User: What is the target, and where does the binder sit on it?

Model: It is a phage tail assembly protein from Cyanobacteriota. The site is mostly helical, mixing hydrophobic and polar side chains, and includes a loop near the C-terminus. All structures here, and every gain, loss or lack of change, are computed rather than measured.

User: Here is the target: MMENQSPITFSFSLPVGLLDSQDKRHRDGEMRLATGKDELYQTDPRSLENPAYGTLILLSRVIVQLGELSPVTPEDLEALFLTDWQYLQEVYNAINPPESTISTTGEL

And the starting design, a 90-residue minibinder: SSERERFERLLEARARANRRFIREAAEDLEDPELEAALDRAFEEAVRRIDALDEDDPSFPGSARWVLRQFDFDFFFLWQLAKLRRERRRQ

Modelled complex:
Amino acid sequence: MMENQSPITFSFSLPVGLLDSQDKRHRDGEMRLATGKDELYQTDPRSLENPAYGTLILLSRVIVQLGELSPVTPEDLEALFLTDWQYLQEVYNAINPPESTISTTGEL
Amino acid sequence: SSERERFERLLEARARANRRFIREAAEDLEDPELEAALDRAFEEAVRRIDALDEDDPSFPGSARWVLRQFDFDFFFLWQLAKLRRERRRQ
């Protein structure tokens, strides 16, 4: 019998919440650790065309659940409020820190 | 060419694409604040790559992190451009 393993995940709560097509608000989710495979979003044709869409692809891969949304799609994330977008990038960076010392001062 | 030069070329190509998308989102309205923000994001990304040690085994991962952060910064500015356009149309 093969052993089942759940990924390590980190809980988060969106400050505003993602509205789905039925105007239901989703706030509580879980993000798993990214792998090198996830960072290959940069080679996805839609990411090459528009790097901003590439970031939605990346987040959709690592967010394992957001409210009742599982799986989460890049199209779902298009509705993120900007405050929630900034929050999610901070969560991503906190659990996936750079491999070497990189100054974080001077951020926009 | 070195890996550093490869990432610098990738960063430059993305910066050119980003400026085109910002101007398209703004419908060719001048927005010097957004243009300056794009320039600052690019300059910061360049500084971060320049500070990396190319001989460190972690260099490729760290450079990808810088590029990802640059993509995150662009997404925010691109959405802001659309919102500012909508406000001006009202």
């Amino acid at each position: 019998m093969m052993e089942n393993q759940s990924p390590i995940t980190f809980s988060f709560s969106l400050p505003v919440g993602l509205l789905d097509s039925q105007d239901k608000r989703h706030r509580d989710g879980e993000m798993r650790l990214a792998t090198g495979k996830d960072e290959l979003y940069q080679t996805d044709p839609r990411s090459l065309e528009n790097p901003a869409y590439g970031t939605l692809i990346l987040l959709s891969r690592v967010i394992v659940q957001l409210g009742e949304l599982s799986p989460v799609t890049p199209e779902d994330l298009e509705a993120l409020f900007l405050t929630d977008w900034q929050y999610l990038q901070e969560v991503y960076n906190a659990i996936n820190p750079p491999e070497s010392t990189i100054s974080t001062t001077g951020e926009l | 060419s070195s890996e550093r030069e490869r990432f610098e070329r990738l960063l430059e190509a993305r910066a050119r694409a980003n400026r085109r998308f910002i101007r398209e989102a703004a419908e060719d309205l001048e927005d010097p604040e957004l243009e300056a923000a794009l320039d600052r994001a690019f300059e910061e990304a360049v500084r971060r790559i320049d500070a990396l040690d190319e001989d460190d085994p972690s260099f490729p991962g760290s450079a990808r992190w810088v590029l990802r952060q640059f993509d995150f910064d662009f997404f925010f500015l691109w959405q802001l451009a659309k919102l500012r356009r909508e406000r001006r149309r009202q």

What does L67A do?

Model: L67, in binder helix 3, rests against target Q42. Predicted affinity decreases with the swap. Alanine only grazes Q42, so leucine's extra reach probably supplies useful packing.

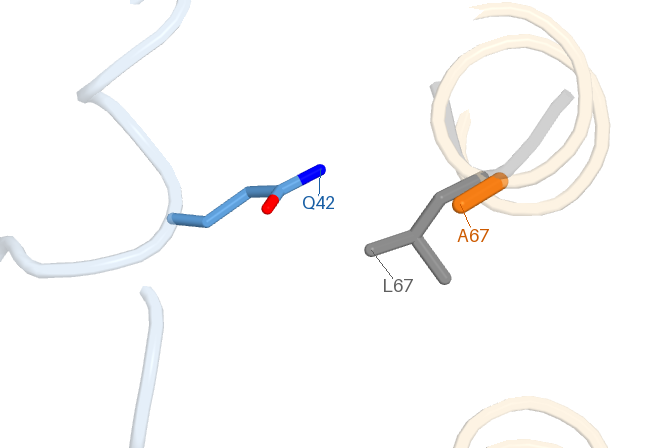
L67A beside target Q42, with the old side chain gray, the new one orange and the target blue. Only one of the repeated predictions is pictured each time, with dashes for its possible hydrogen bonds; the discussion ignores those that don't recur across predictions.

User: What about E44R+F75A?

Model: Binder E44, in helix 2, has no steady partner, while F75, in helix 3, lies against target A52, L56 and W85. Computed binding is about unchanged, so the starting design stays. R44 reaches target E107, and A75 touches target A52, T55 and W85. Binder R68 loses its hydrogen bond to target N93, and binder F72 loses target W85. Gains and losses may cancel.

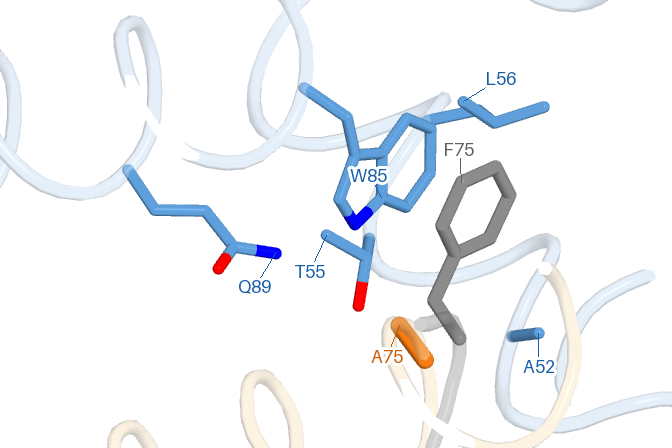
F75A among target A52, T55, L56 and W85.

User: And R48H?

Model: R48, in binder helix 2, leans on I102 in the target's loop. The predicted effect is negative. Histidine meets target T104 instead, and the bond from binder R68 to target N93 disappears. The shorter side chain may hold the loop less favorably.

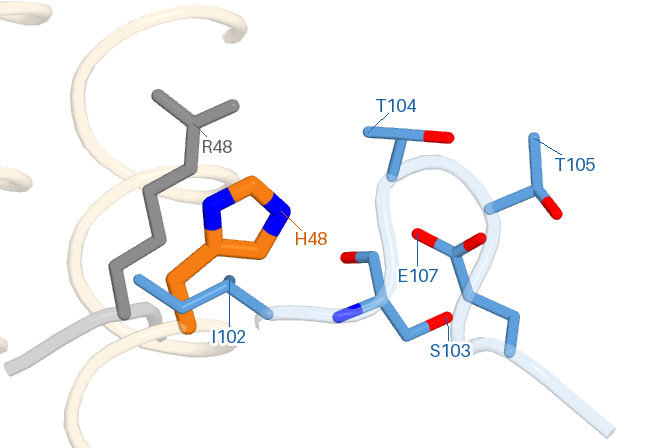
R48H near target I102 and T104.

User: How does F72H fare?

Model: F72, in binder helix 3, nestles among target T55, L58, W85 and Q89. Computed binding goes down sharply relative to the start, and the variant cannot be placed reliably on the target. This largely nonpolar pocket probably suits phenylalanine better than a smaller ring whose nitrogens need hydrogen-bond partners.

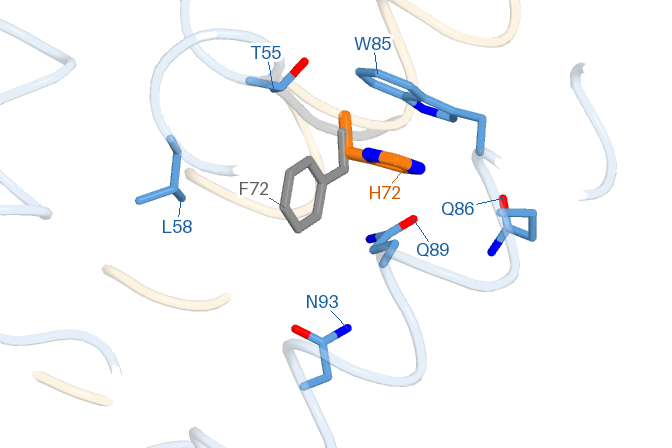
F72H with target T55, L58, W85 and Q89.

User: What happens with R68G?

Model: R68, in binder helix 3, forms a salt bridge with target E39, hydrogen-bonds to N93 and lies along Y41, L58 and Y92. Predicted affinity decreases greatly, and no trustworthy binding arrangement emerges. Glycine removes both the charged tip and the long stem, and it tends to destabilize helices, so several losses could contribute.

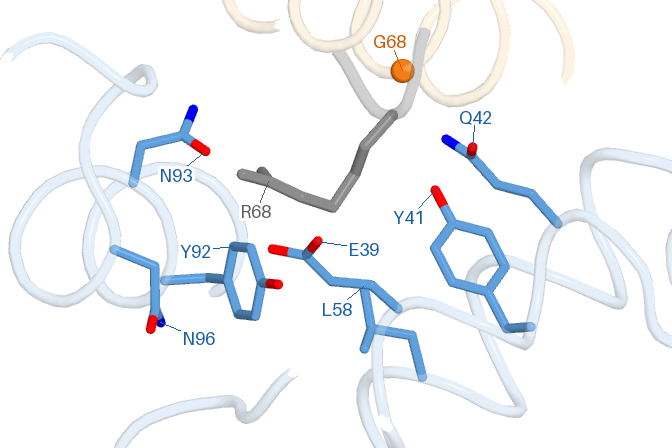
R68G with target E39, Y41, L58, Y92 and N93.

User: What about D71T+F75M?

Model: Both sit in binder helix 3. D71 hydrogen-bonds to target Y41, and F75 covers target A52, L56 and W85. The predicted effect is strongly negative, leaving the binder's placement uncertain. Threonine may fail to replace the carboxylate as a partner for the tyrosine hydroxyl, but this variant cannot separate the swaps.

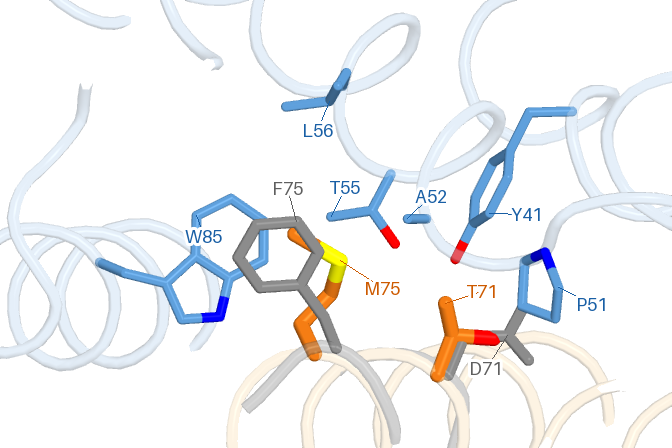
D71T+F75M with target Y41, A52, L56 and W85.

User: And Q69F?

Model: Q69, also in binder helix 3, hydrogen-bonds to target N93. Computed binding goes far down, with no dependable model of the complex. Phenylalanine cannot make that bond, and its rigid ring may crowd a spot suited to an amide.

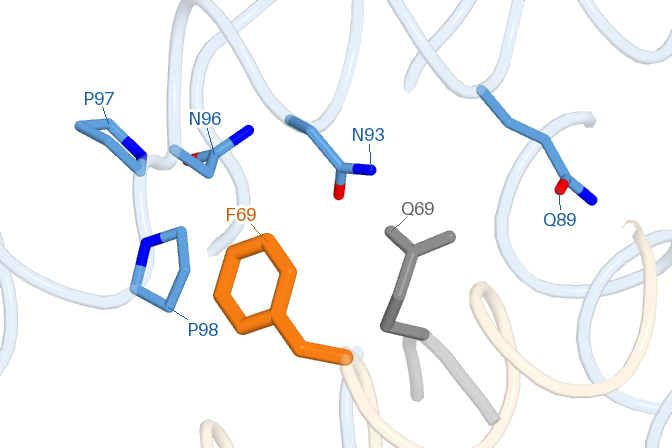
Q69F near target Q89, N93 and N96.

User: What does F21H do?

Model: F21, in binder helix 1, rests on target E49 and N50. Predicted affinity increases over the start, making this the best design so far, and F21H is carried forward. Histidine keeps the N50 contact and adds a hydrogen bond to the backbone of E49. This polar patch seems to prefer a ring that can both pack and hydrogen-bond.

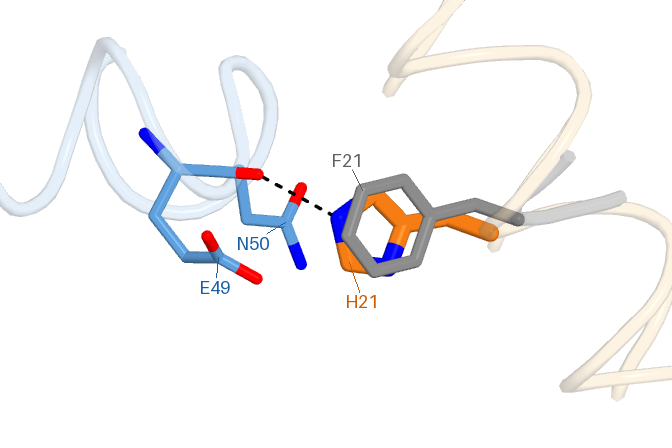
F21H beside target E49 and N50.

User: On that background, what about R68E+F72N?

Model: In helix 3, binder R68 pairs with target E39 and bonds to N93, while binder F72 occupies the pocket around target W85, here also touching Y92. The predicted effect is severely negative, and no reliable docking is found. Glutamate would put like charges together at E39, and asparagine would leave the pocket underfilled. Either could be enough, given the earlier single swaps at these positions.

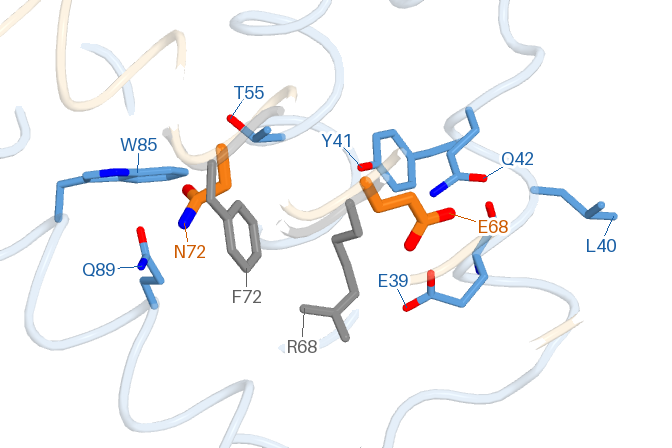
R68E+F72N laid onto the earlier design's pose, with target E39, Y41, T55 and W85.

User: How about G61N+W78S?

Model: In binder helix 3, G61 just brushes target E99, and W78 lies against target A52. Computed binding goes down steeply from the F21H design. N61 gains packing and a hydrogen bond with E99, but S78 scarcely reaches A52. Binder R68 adds packing on target E39, while binder R64 loses its packing on target Q42. Losing tryptophan's broad surface may outweigh the new bond, though neither swap is isolated.

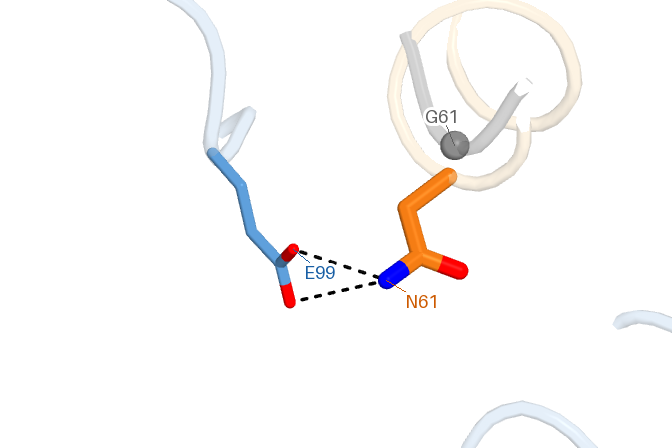
G61N beside target E99.

User: What happens with D53A+F75M?

Model: D53 lies in a binder loop without steady target contact, and binder F75 sits on target A52, L56 and W85. The predicted effect is positive, so both swaps join F21H in the best design so far. A53 still has no partner, M75 keeps the same neighbors, and binder S58 gains contact with target E99. Flexible methionine may fit the hydrophobic patch well, but the contacts do not reveal which swap helps. Its acceptability here makes D71T the likelier cause of the loss with D71T+F75M.

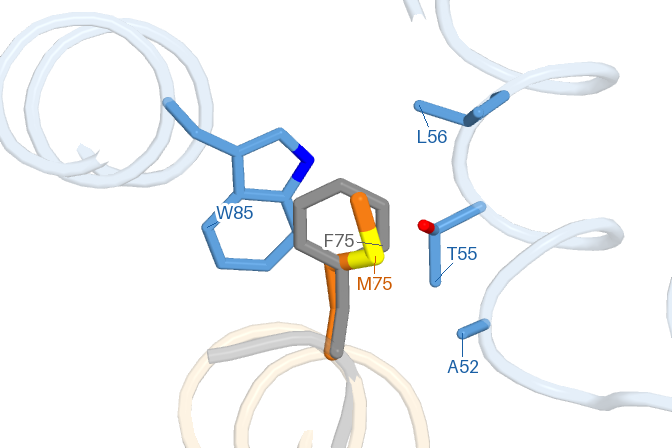
F75M among target A52, T55, L56 and W85.

User: And W65V+W78R?

Model: Both tryptophans belong to binder helix 3. W65 lies against target loop residues P98, I102 and T104, and W78 against target A52. Compared with the best design so far, predicted affinity decreases drastically, and the binder finds no convincing position. Valine offers the loop much less surface, and arginine brings charge to a nonpolar contact. Either or both may be responsible.

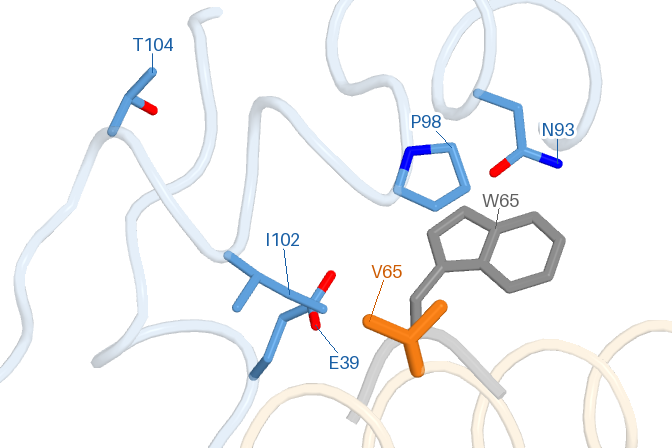
W65V with target P98, I102 and T104.

User: What does N18H do?

Model: N18, in binder helix 1, makes only glancing contact with target P51. The swap has a large negative predicted effect. Histidine settles against P51, but binder R14 loses its own contact there, along with hydrogen bonds to target S47 and the Q42 backbone. The ring appears to displace a more valuable neighbor.

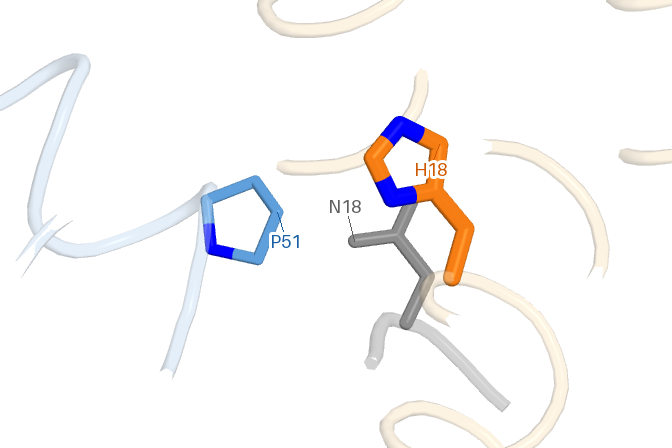
N18H beside target P51.

User: How does F72Y fare?

Model: Binder F72, in helix 3, is surrounded by target T55, L58, W85, Q89 and Y92. Computed binding goes down a long way. Tyrosine keeps T55, W85 and Q89 but loses L58 and Y92. Binder W65, L67 and F76 also lose target I102, Q42 and Q86, respectively. The pocket probably cannot accommodate the added hydroxyl without shifting the helix.

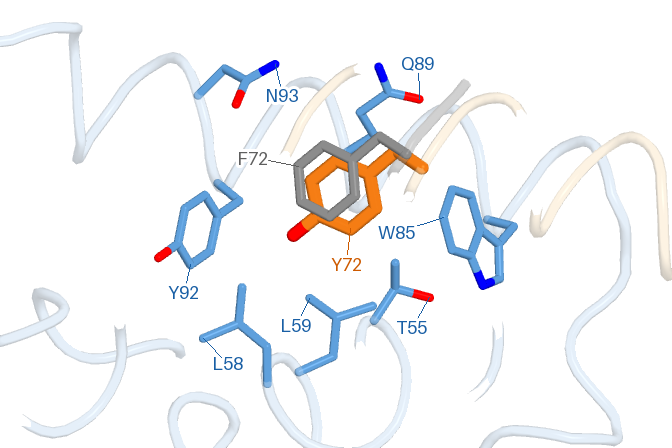
F72Y among target T55, L58, W85, Q89 and Y92.

User: What about R64Y?

Model: R64, in binder helix 3, meets target Q42 through packing and a backbone hydrogen bond. Predicted affinity decreases markedly. Tyrosine only skims target E39 and Q42. Although binder D71 gains contact with target P51, binder R14 loses its bonds to target Q42 and S47, and binder W65 loses target I102. A stiff ring may be unable to follow arginine's path along the surface.

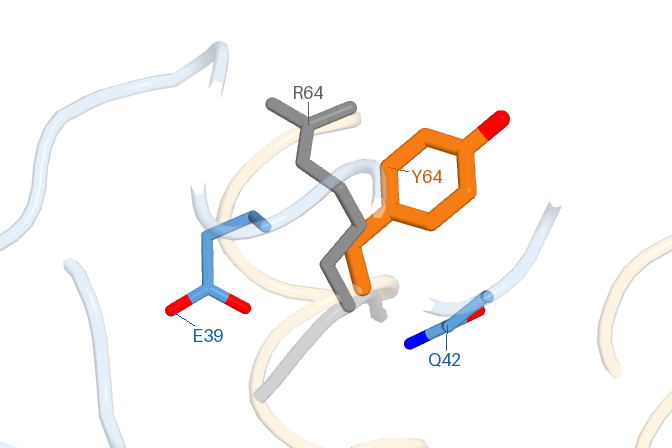
R64Y near target E39 and Q42.

User: And R64S?

Model: This replaces the same binder arginine, lying against target Q42, with a small polar residue. The predicted effect is strongly negative. Serine hardly reaches Q42. Binder R14 loses its bond to target S47, binder R20 its salt bridge to target E49, and binder S58 its contact with target E99. Since large and small replacements both suffer, arginine's flexible reach, and perhaps its charge, seem to matter more than bulk alone.

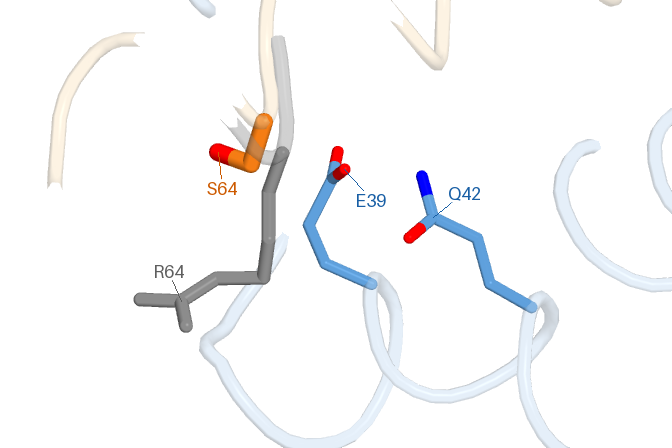
R64S near target E39 and Q42.

User: What happens with F74Y+L83M?

Model: In binder helix 3, F74 rests on target P51 and A52, while L83 lightly touches target L82. Computed binding goes down heavily. M83 sits more fully against L82, but Y74 has no steady contact. Binder N18 gains contacts with target P51 and the A52 backbone, while binder R14, S58 and W65 lose target S47, E99 and I102, respectively. The hydroxyl may be unwelcome on this nonpolar patch, though the methionine cannot be ruled out.

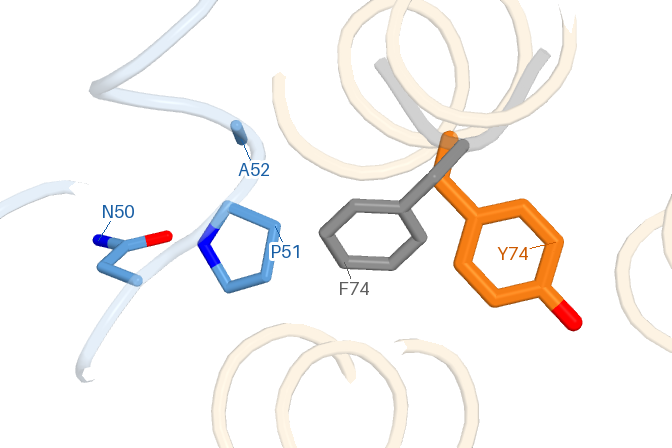
F74Y with target N50, P51 and A52.

User: Which design comes out best overall?

Model: The one carrying F21H+D53A+F75M. Its predicted binding is far better than that of the start, and its interface is modelled with confidence.

Its sequence is: SSERERFERLLEARARANRRHIREAAEDLEDPELEAALDRAFEEAVRRIDALAEDDPSFPGSARWVLRQFDFDFMFLWQLAKLRRERRRQ

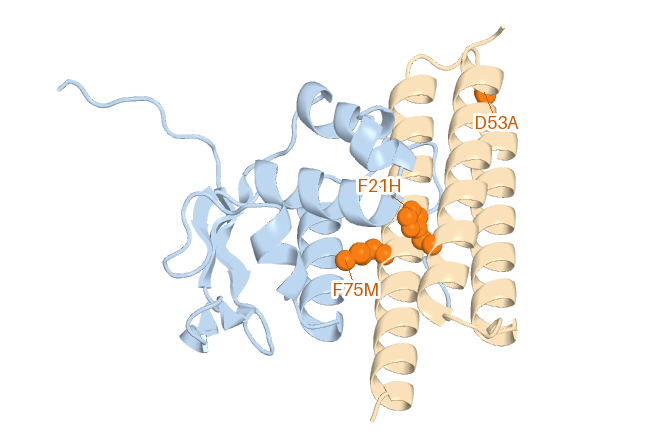
The final complex, with the target pale blue, the binder pale orange and the side chains that differ from the start as orange spheres.

User: So what does this target want from a binder?

Model: The predictions favor an interface carried by binder helix 3. At its center, they favor phenylalanine at 72 for the pocket formed by target T55, L58, W85, Q89 and Y92, and arginine at 68 to pair with target E39. Around these, they favor glutamine at 69 for target N93, arginine at 64 and leucine at 67 for target Q42, and probably aspartate at 71 for target Y41.

Broad hydrophobic side chains appear useful on the flanks, with binder W65 on the target's loop and binder F74 and W78 on the patch at target P51 and A52, although that evidence comes from paired swaps. Binder position 75 seems more forgiving, with methionine favored in combination with alanine at 53. Outside helix 3, the predictions prefer histidine at binder position 21 to bond with the backbone of target E49, arginine over histidine at 48, and room for binder R14 to reach the target.

They disfavor adding polarity at binder position 72, removing the arginines at 64 and 68, and replacing the amide at 69 with a hydrophobic ring. They also warn against gaining a contact at a neighbor's expense, as histidine does at binder position 18.